The surface that this binder covered was a patch of loops, strands and helix near the N-terminus of a GCN5-like N-acetyltransferase from an unclassified Novosphingobium. Aromatic rings and arginines made up much of it, with acidic residues along one side. The binder was a 64-residue minibinder that presented two helices to the patch.

Target sequence: MFVRTERMFLRPAWPEDLDDLVEILGEEGVQCTVGVSPLLRDVAGIAAFLNRSSDPRLPHLVMYLRAPDGPRLVGGIALAADEDGGVEISYWIVARYRGRGFAREALRAVMNQARALGYRRVVAKHFAEGLATHRVLESVGFADTGKVHSRYSNARGMEFAARTYVADLATRPWHGLPDADVIAPAPAMCA

Starting binder sequence: METKEERLKEFFKFRGKDFVEILEQLEQVLENSDDPEEIKDAAEQLIDFLSFFERGLKKILKKK

A model of the two together, with the target as the first chain:
């Protein structure tokens, strides 16, 4: 899967990306993530990640910023199998690129690809890291389910509360709520 | 055990398939679209791919 966005090129990870991935481990690491990312803690783990065969229906992509002095690694984004025939989306952003709209830009691109692949629902599981992640997920059509589960966070090295978000791809991302959610409309206001 | 020659063969095998895929996408756009922006976007996707293809190849050729 190859996806050009406004500022980025998204593509499968290649073995030749090893040096870029190793460089970010030393200073910034893979610290801010949504979902369950592969464990990228050492060179061997990165090399194994880069050499895994990709299922074309479950892409795992690296995100490169187009820049005049050459491409710069921004993060990664992936689809993984989830329960009930759905997919879970996960992403991570290099610390110095956070808060610049790259996550939203990548999410929109991959959600469009997930729809093209025939997926009807996408799940995101967000650790309670801040309001910015909630806004990003909602902006691309995810709705908070209210479900909270304990999950191991690779970024934090411990169990953390994770909140489940769902996007319905049967409608367009801008209209990401299904009519059923809209038909039970503003139930929080009616309570 | 993986030599430079083995890495080059593997690179061309897999990246060459990716290159064919990108060229086929561009050809489909050229045959089926009259929108200048759509044609430009397809060409820029090829340029993006080629920059990574060149970079990846150079890394293999420079590594000991």
């Amino acid at each position: 899967m190859f996806v050009r966005t406004e500022r980025m090129f998204l593509r499968p990870a290649w073995p030749e990306d090893l040096d870029d991935l190793v460089e970010i481990l030393g200073e910034e690491g893979v610290q801010c993530t949504v979902g369950v990312s592969p464990l990228l803690r050492d060179v061997a783990g990165i090399a194994a990640f880069l050499n895994r065969s990709s299922d074309p229906r479950l892409p795992h992509l690296v995100m490169y910023l187009r820049a005049p002095d050459g491409p710069r690694l921004v993060g990664g984004i992936a689809l993984a199998a989830d329960e009930d025939g759905g997919v879970e989306i996960s992403y991570w952003i290099v610390a110095r690129y956070r808060g610049r709209g790259f996550a939203r830009e990548a999410l929109r691109a991959v959600m469009n690809q997930a729809r093209a692949l025939g997926y009807r629902r996408v799940v995101a599981k967000h650790f309670a890291e801040g309001l910015a992640t909630h806004r990003v997920l909602e902006s691309v059509g995810f709705a908070d389910t209210g479900k909270v589960h304990s999950r191991y966070s690779n970024a934090r090295g411990m169990e953390f509360a994770a909140r489940t978000y769902v996007a319905d791809l049967a409608t367009r991302p801008w209209h990401g709520l299904p009519d059923a959610d809209v038909i039970a409309p503003a139930p929080a206001m009616c309570a | 055990m993986e030599t430079k020659e083995e890495r080059l063969k593997e690179f061309f095998k897999f990246r060459g398939k990716d290159f064919v895929e990108i060229l086929e996408q561009l050809e489909q756009v050229l045959e089926n679209s009259d929108d200048p922006e759509e044609i430009k976007d397809a060409a820029e996707q090829l340029i993006d791919f080629l920059s990574f293809f060149e970079r990846g190849l150079k890394k293999i050729l420079k590594k000991k």

All structures and outcomes here were computed rather than measured, with each effect derived by comparing predicted interfaces.

At the start, the binder's first helix laid Asp18, Glu21 and Ile22 against target Phe2, Arg15 against target Trp14, and Phe11 against target Glu16. From the second helix, Phe49 and Phe52 met the target's aromatic residues, while Glu44 and Asp48 paired with its arginines. Further along, binder Arg55, Lys59 and Ile60 faced the acidic side. This design served as the initial running best.

When D41G+F49I was introduced into the running best, predicted binding to the target declined. The mutant could not be placed reliably on the target. Binder Asp41 had only grazed target Arg4, whereas Phe49 had rested against target Phe2, Phe9 and Trp14. A smaller, branched isoleucine may have filled that aromatic cluster poorly, though glycine could also have weakened the second helix.

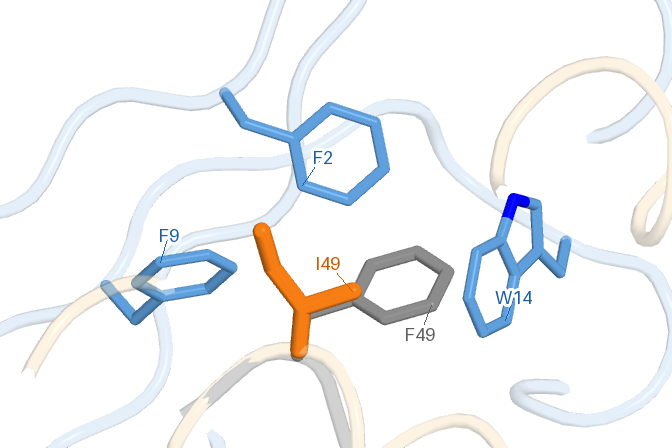
F49I is shown with target Phe2, Phe9 and Trp14, with the old side chain in gray, the new one in orange and target residues in blue. The close-ups each come from a single predicted structure, whose polar contacts are dashed; the text goes by what most predictions agree on, which may be fewer bonds.

Carrying R15N+E21D+F52W, the binder formed a modelled interaction far weaker than that of the running best. No dependable pose emerged. Two mutations shortened binder side chains that had reached target Trp14 and Phe2. The third enlarged binder Phe52, which was already surrounded by target Phe9, Arg11, Trp14, Tyr64 and Pro71. Crowding there was plausible, but any of the three could have contributed.

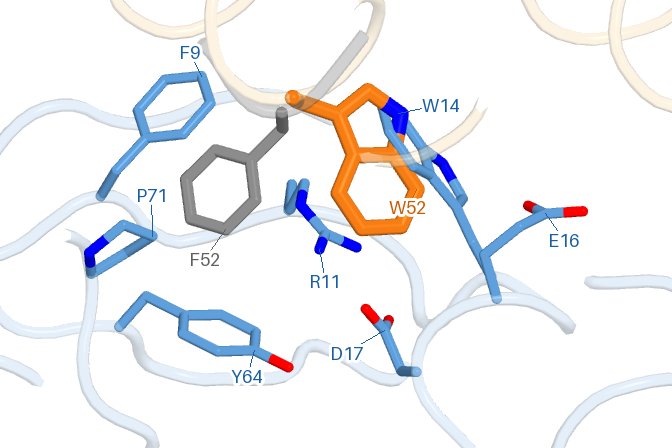
F52W, laid onto the earlier design's pose, is shown with target Phe9, Arg11, Trp14, Glu16, Asp17, Tyr64 and Pro71.

In the Q45T mutant, the binder's predicted hold on the target was stronger. Threonine lay against target Arg4, as glutamine had. Elsewhere, binder Gln25 gained a hydrogen bond to the backbone of target Phe2, while binder Arg55 lost its salt bridge to target Asp17 and its hydrogen bond to Tyr64. The compact threonine may have let the helices settle differently, but these contacts did not clearly explain the gain. Q45T was carried forward.

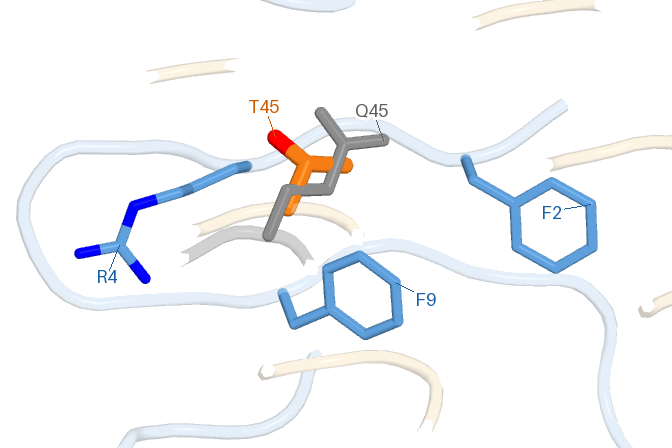
Q45T is shown with target Phe2, Arg4 and Phe9.

Computed binding, given D48G, dropped sharply. Binder Asp48 had formed salt bridges with both Arg4 and Arg66 of the target and had leaned on its Phe9. Glycine merely brushed target Phe9 and Pro71. The binder shifted, and its Asp18 and Glu21 left target Phe2. New contacts, including a salt bridge from binder Glu38 to target Arg4, evidently did not compensate. A carboxylate shared by two arginines thus appeared to anchor the pose, although glycine's poor helix propensity may have added to the loss.

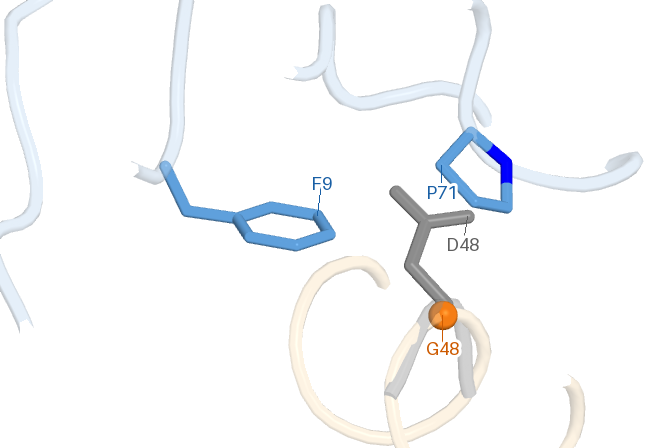
D48G is shown with target Phe9 and Pro71, with the old binder laid onto the new pose.

When I22T was introduced, predicted binding fell steeply, and the binder's position became uncertain. Ile22, on the first helix, had sat against target Phe2. Threonine keeps the branched shape but is smaller and bears a hydroxyl, so this lone mutation suggested that the site needed a fully nonpolar side chain.

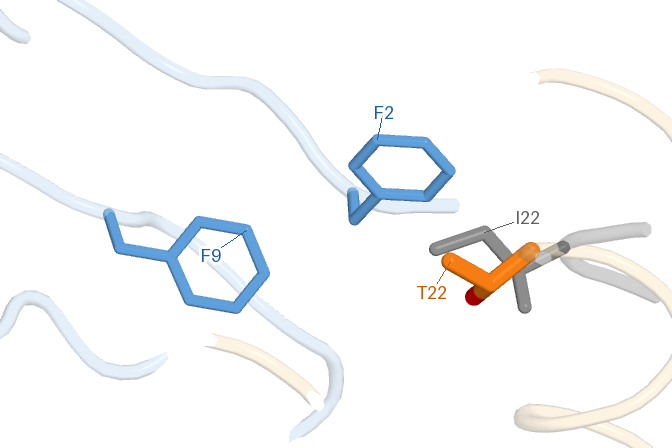
I22T is shown with target Phe2 and Phe9.

Carrying D18M+F52W, the binder was expected to interact much more weakly than the running best. No credible complex was obtained. Binder Asp18 had touched target Phe2 and accepted a hydrogen bond from target Trp14, a role for which methionine is poorly suited. Tryptophan at binder position 52 had now appeared in two weakened mutants, but never on its own.

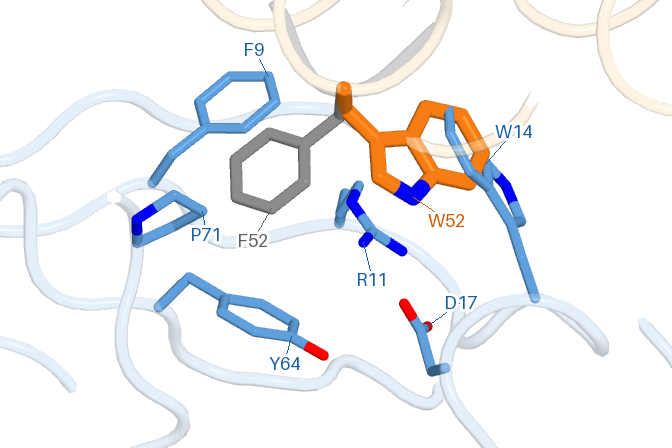
F52W, laid onto the earlier design's pose, is shown with target Phe9, Arg11, Trp14, Asp17, Tyr64 and Pro71.

In the Q25E+R55Y+K59E mutant, the modelled hold on the target was far weaker. This binder also lacked a trustworthy pose. Its Gln25 and Lys59 had donated hydrogen bonds to the backbone of target Phe2 and Glu16, respectively, which glutamate side chains cannot normally do. Tyrosine removed the positive charge of binder Arg55 near target Arg11, but also its salt bridge to target Asp20. Together the mutations made the binder more negative, which probably suited the target's acidic side badly.

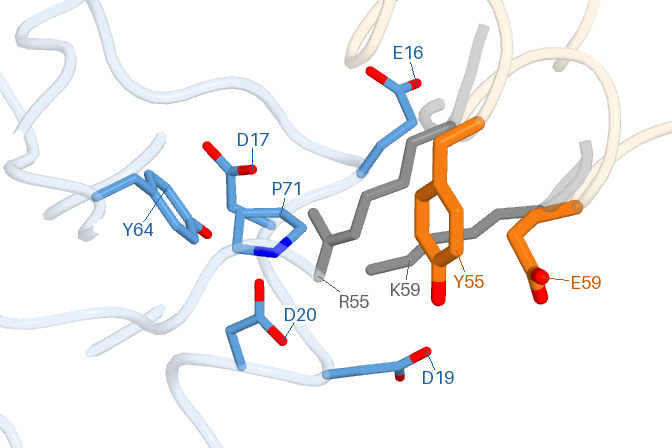
R55Y+K59E, laid onto the earlier design's pose, is shown with target Glu16, Asp17, Asp19, Asp20, Tyr64 and Pro71.

Predicted binding, given D18E+E21M, rose. Binder Glu18 stayed against target Phe2, though without the hydrogen bond to Trp14 in this model. Binder Met21 found no consistent partner, whereas Glu21 had touched target Phe2 and bonded to the backbone of target Met1. Binder Thr45 moved from target Arg4 to Phe9, and binder Lys59 settled against target Glu16, while binder Arg15 and Gln25 each lost a polar contact. Removing a charge beside the Phe2 ring may have helped, but the contacts gave no clear account. Both mutations joined the running best.

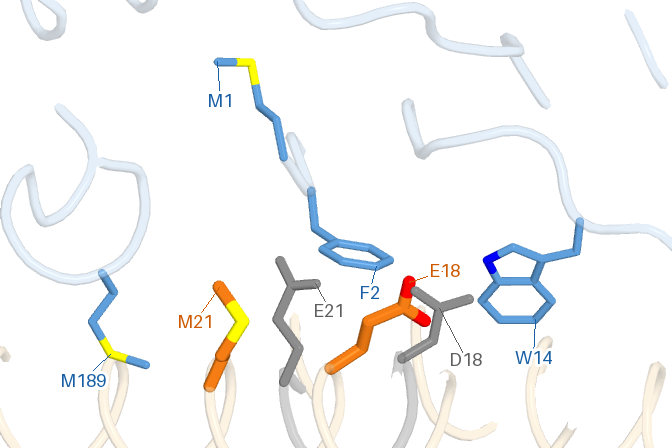
D18E+E21M is shown with target Met1, Phe2, Trp14 and Met189.

When F52Y was introduced into the running best, computed binding declined greatly. Tyrosine touched the same target residues as phenylalanine, namely Phe9, Arg11, Trp14, Tyr64 and Pro71, so the contacts alone did not explain the loss. The added hydroxyl may have been cramped, or buried without a partner. A mutation can preserve every neighbour and still fit poorly.

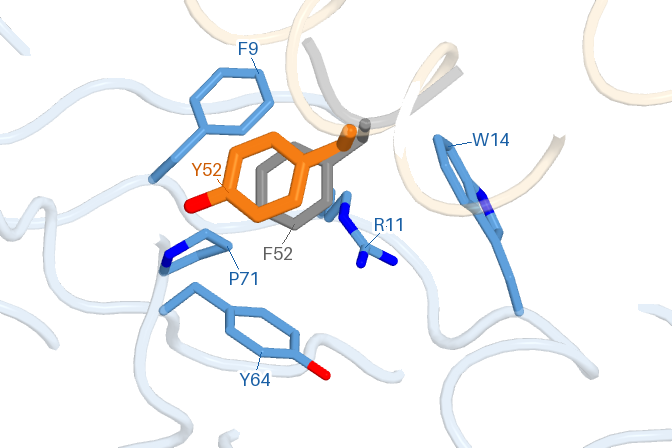
F52Y is shown with target Phe9, Arg11, Trp14, Tyr64 and Pro71.

Carrying Q25A+E37M+D48T, the binder formed a predicted interaction well below that of the running best. Binder position 25 exchanged target Met189 for Ile183, and position 37 had no lasting target contact before or after. Binder Thr48 still met target Phe9 but lost both arginine salt bridges, and binder Glu44 no longer lay against target Arg4. The missing charge was the likeliest cause, in keeping with D48G, although it was not isolated here.

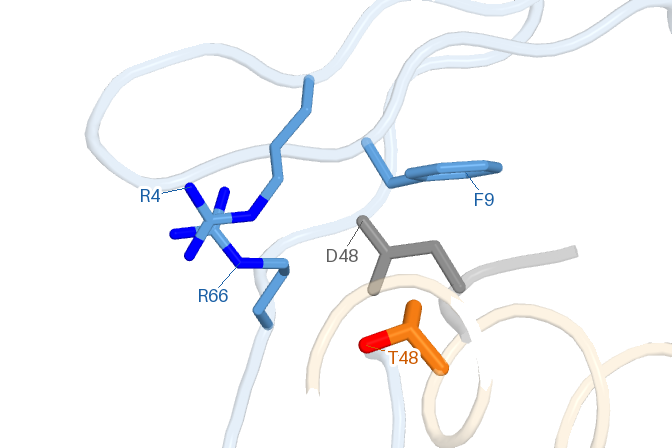
D48T is shown with target Arg4, Phe9 and Arg66.

In the F11L mutant, the binder's expected hold was much weaker. Binder Phe11 had rested on target Glu16, which leucine scarcely reached, and binder Lys59 and Ile60 also stopped packing against that residue. New salt bridges from binder Arg15 to target Glu16 and from binder Arg55 to target Asp17 did not rescue it. The broad ring probably supported close packing around Glu16, a reminder that charged side chains also offer nonpolar surface.

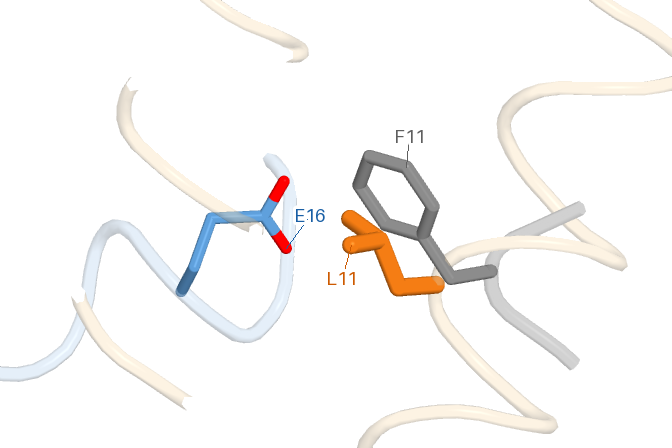
F11L is shown with target Glu16.

Modelled binding, given M1S+F14E+D41N, increased. Binder positions 1 and 14 had no regular contact with the target in either form. Binder Asp41 had by then formed a salt bridge with target Arg4, which asparagine reduced to a glancing touch. The contacts therefore did not explain the gain, and none of the mutations could be credited alone, but that salt bridge appeared dispensable. All three were carried forward.

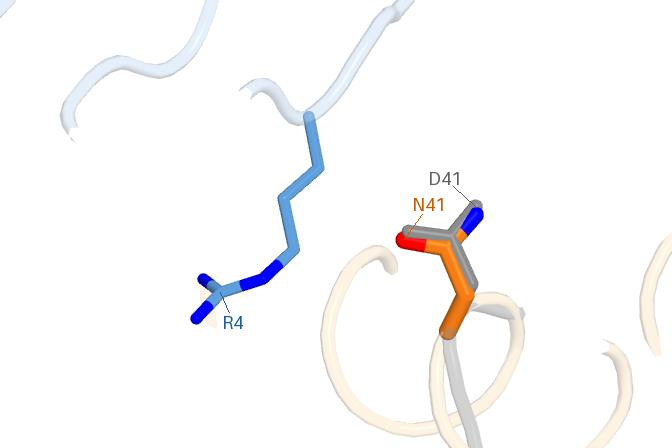
D41N is shown with target Arg4.

When R15S+E44K was introduced, predicted binding deteriorated markedly. Binder Arg15 had lain against target Trp14, while serine only skimmed target Phe2. Binder Glu44 had formed a salt bridge with target Arg4, while lysine kept no stable contact. The pose moved, separating binder Phe11 from target Glu16 and binder Glu18 from target Phe2 and Trp14. Both charge repulsion and the loss of a long side chain over the tryptophan ring could have been responsible.

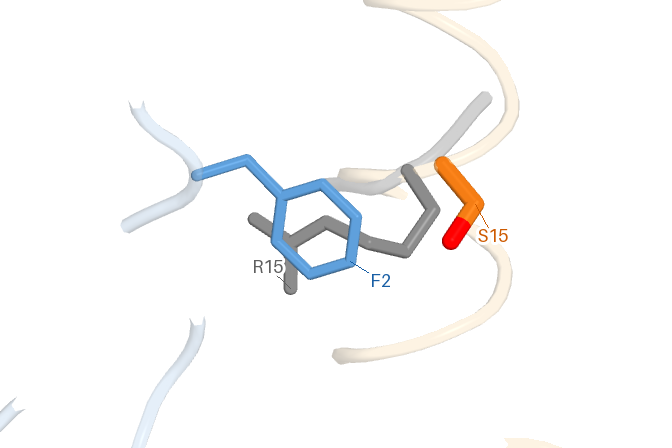
R15S is shown with target Phe2, with the old binder laid onto the new pose.

Carrying D48T+F52L+K59Y, the binder formed a computed interaction far weaker than that of the running best. Binder Thr48 touched target Phe9, Arg66 and Pro71 but made no salt bridges. Binder Leu52 kept the phenylalanine's neighbours except target Trp14. Binder Tyr59 lay on target Pro15 and Glu16, giving up the lysine's salt bridges to Asp19 and Asp20 and its hydrogen bond to the Glu16 backbone. The binder also shifted. Packing seemed a poor substitute for paired charges, though the three effects could not be separated.

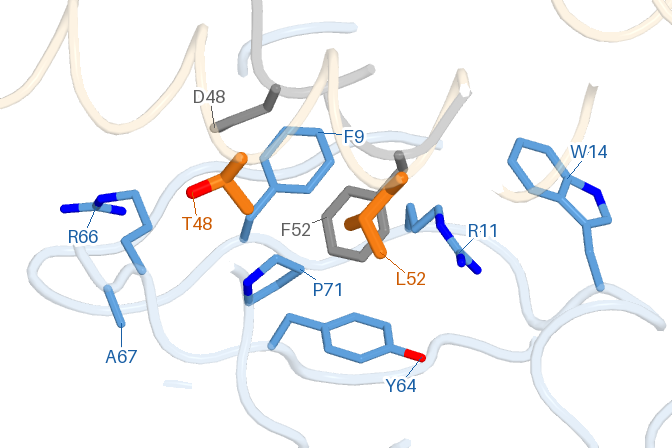
F52L+D48T is shown with target Phe9, Arg11, Trp14, Tyr64, Arg66, Ala67 and Pro71.

In the E18M mutant, the predicted hold on the target was greatly weakened. No reliable placement was found. In the running best, binder Glu18 had touched target Phe2 and accepted a hydrogen bond from Trp14. Methionine has a similar length but no carboxylate, which suggested that the acidic group mattered. This agreed with the earlier D18M+F52W result and left the part played by tryptophan there uncertain.

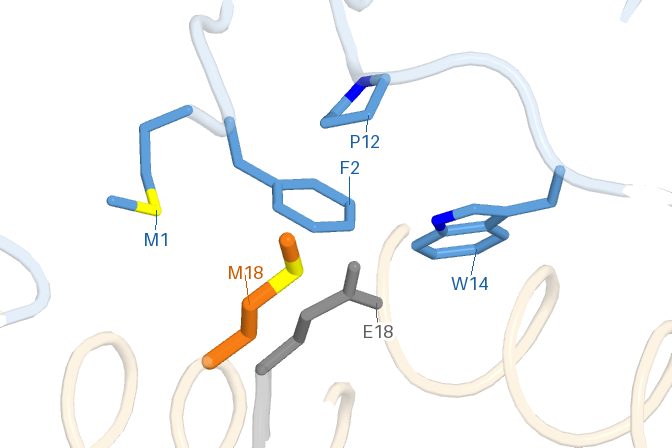
E18M is shown with target Met1, Phe2, Pro12 and Trp14.

The best design overall carried M1S+F14E+D18E+E21M+D41N+Q45T. Its predicted binding was far better than that of the start, and its interface was modelled with confidence. In that model, binder Met21 lay against target Phe2, and binder Arg7 touched target Pro15 and paired with Glu16.

Final binder sequence: SETKEERLKEFFKERGKEFVMILEQLEQVLENSDDPEEIKNAAETLIDFLSFFERGLKKILKKK

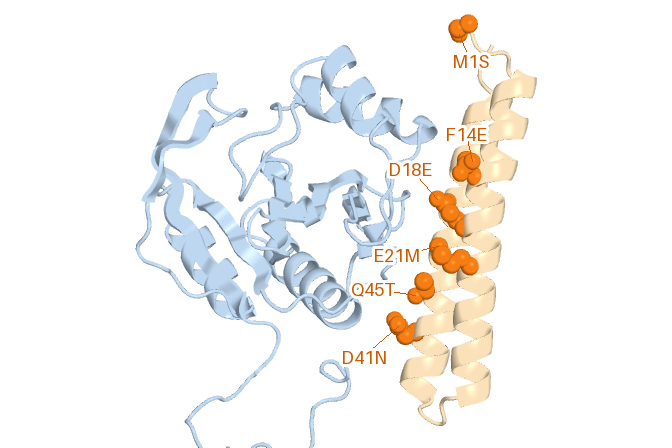
The whole final complex is shown with the target in pale blue, the binder in pale orange and the side chains that differ from the start as orange spheres.

The predictions favored a closely fitted nonpolar core with complementary charges on either side. Single mutations gave the clearest evidence, supporting phenylalanine at binder position 52 among the target's aromatic rings, phenylalanine at 11 over target Glu16, and isoleucine at 22 against target Phe2. They also supported aspartate at binder position 48, between target Arg4 and Arg66, an acidic residue at 18 beside target Trp14, and threonine over glutamine at 45. Combined mutations argued more tentatively for keeping binder Phe49 in the aromatic cluster, Arg15 on target Trp14, Glu44 by target Arg4, and Arg55 and Lys59 facing target Asp19 and Asp20. The changes to avoid, by these predictions, were adding a hydroxyl at binder position 22 or 52, shrinking the side chain at 11, and removing or reversing the charges that anchored the two sides of the interface.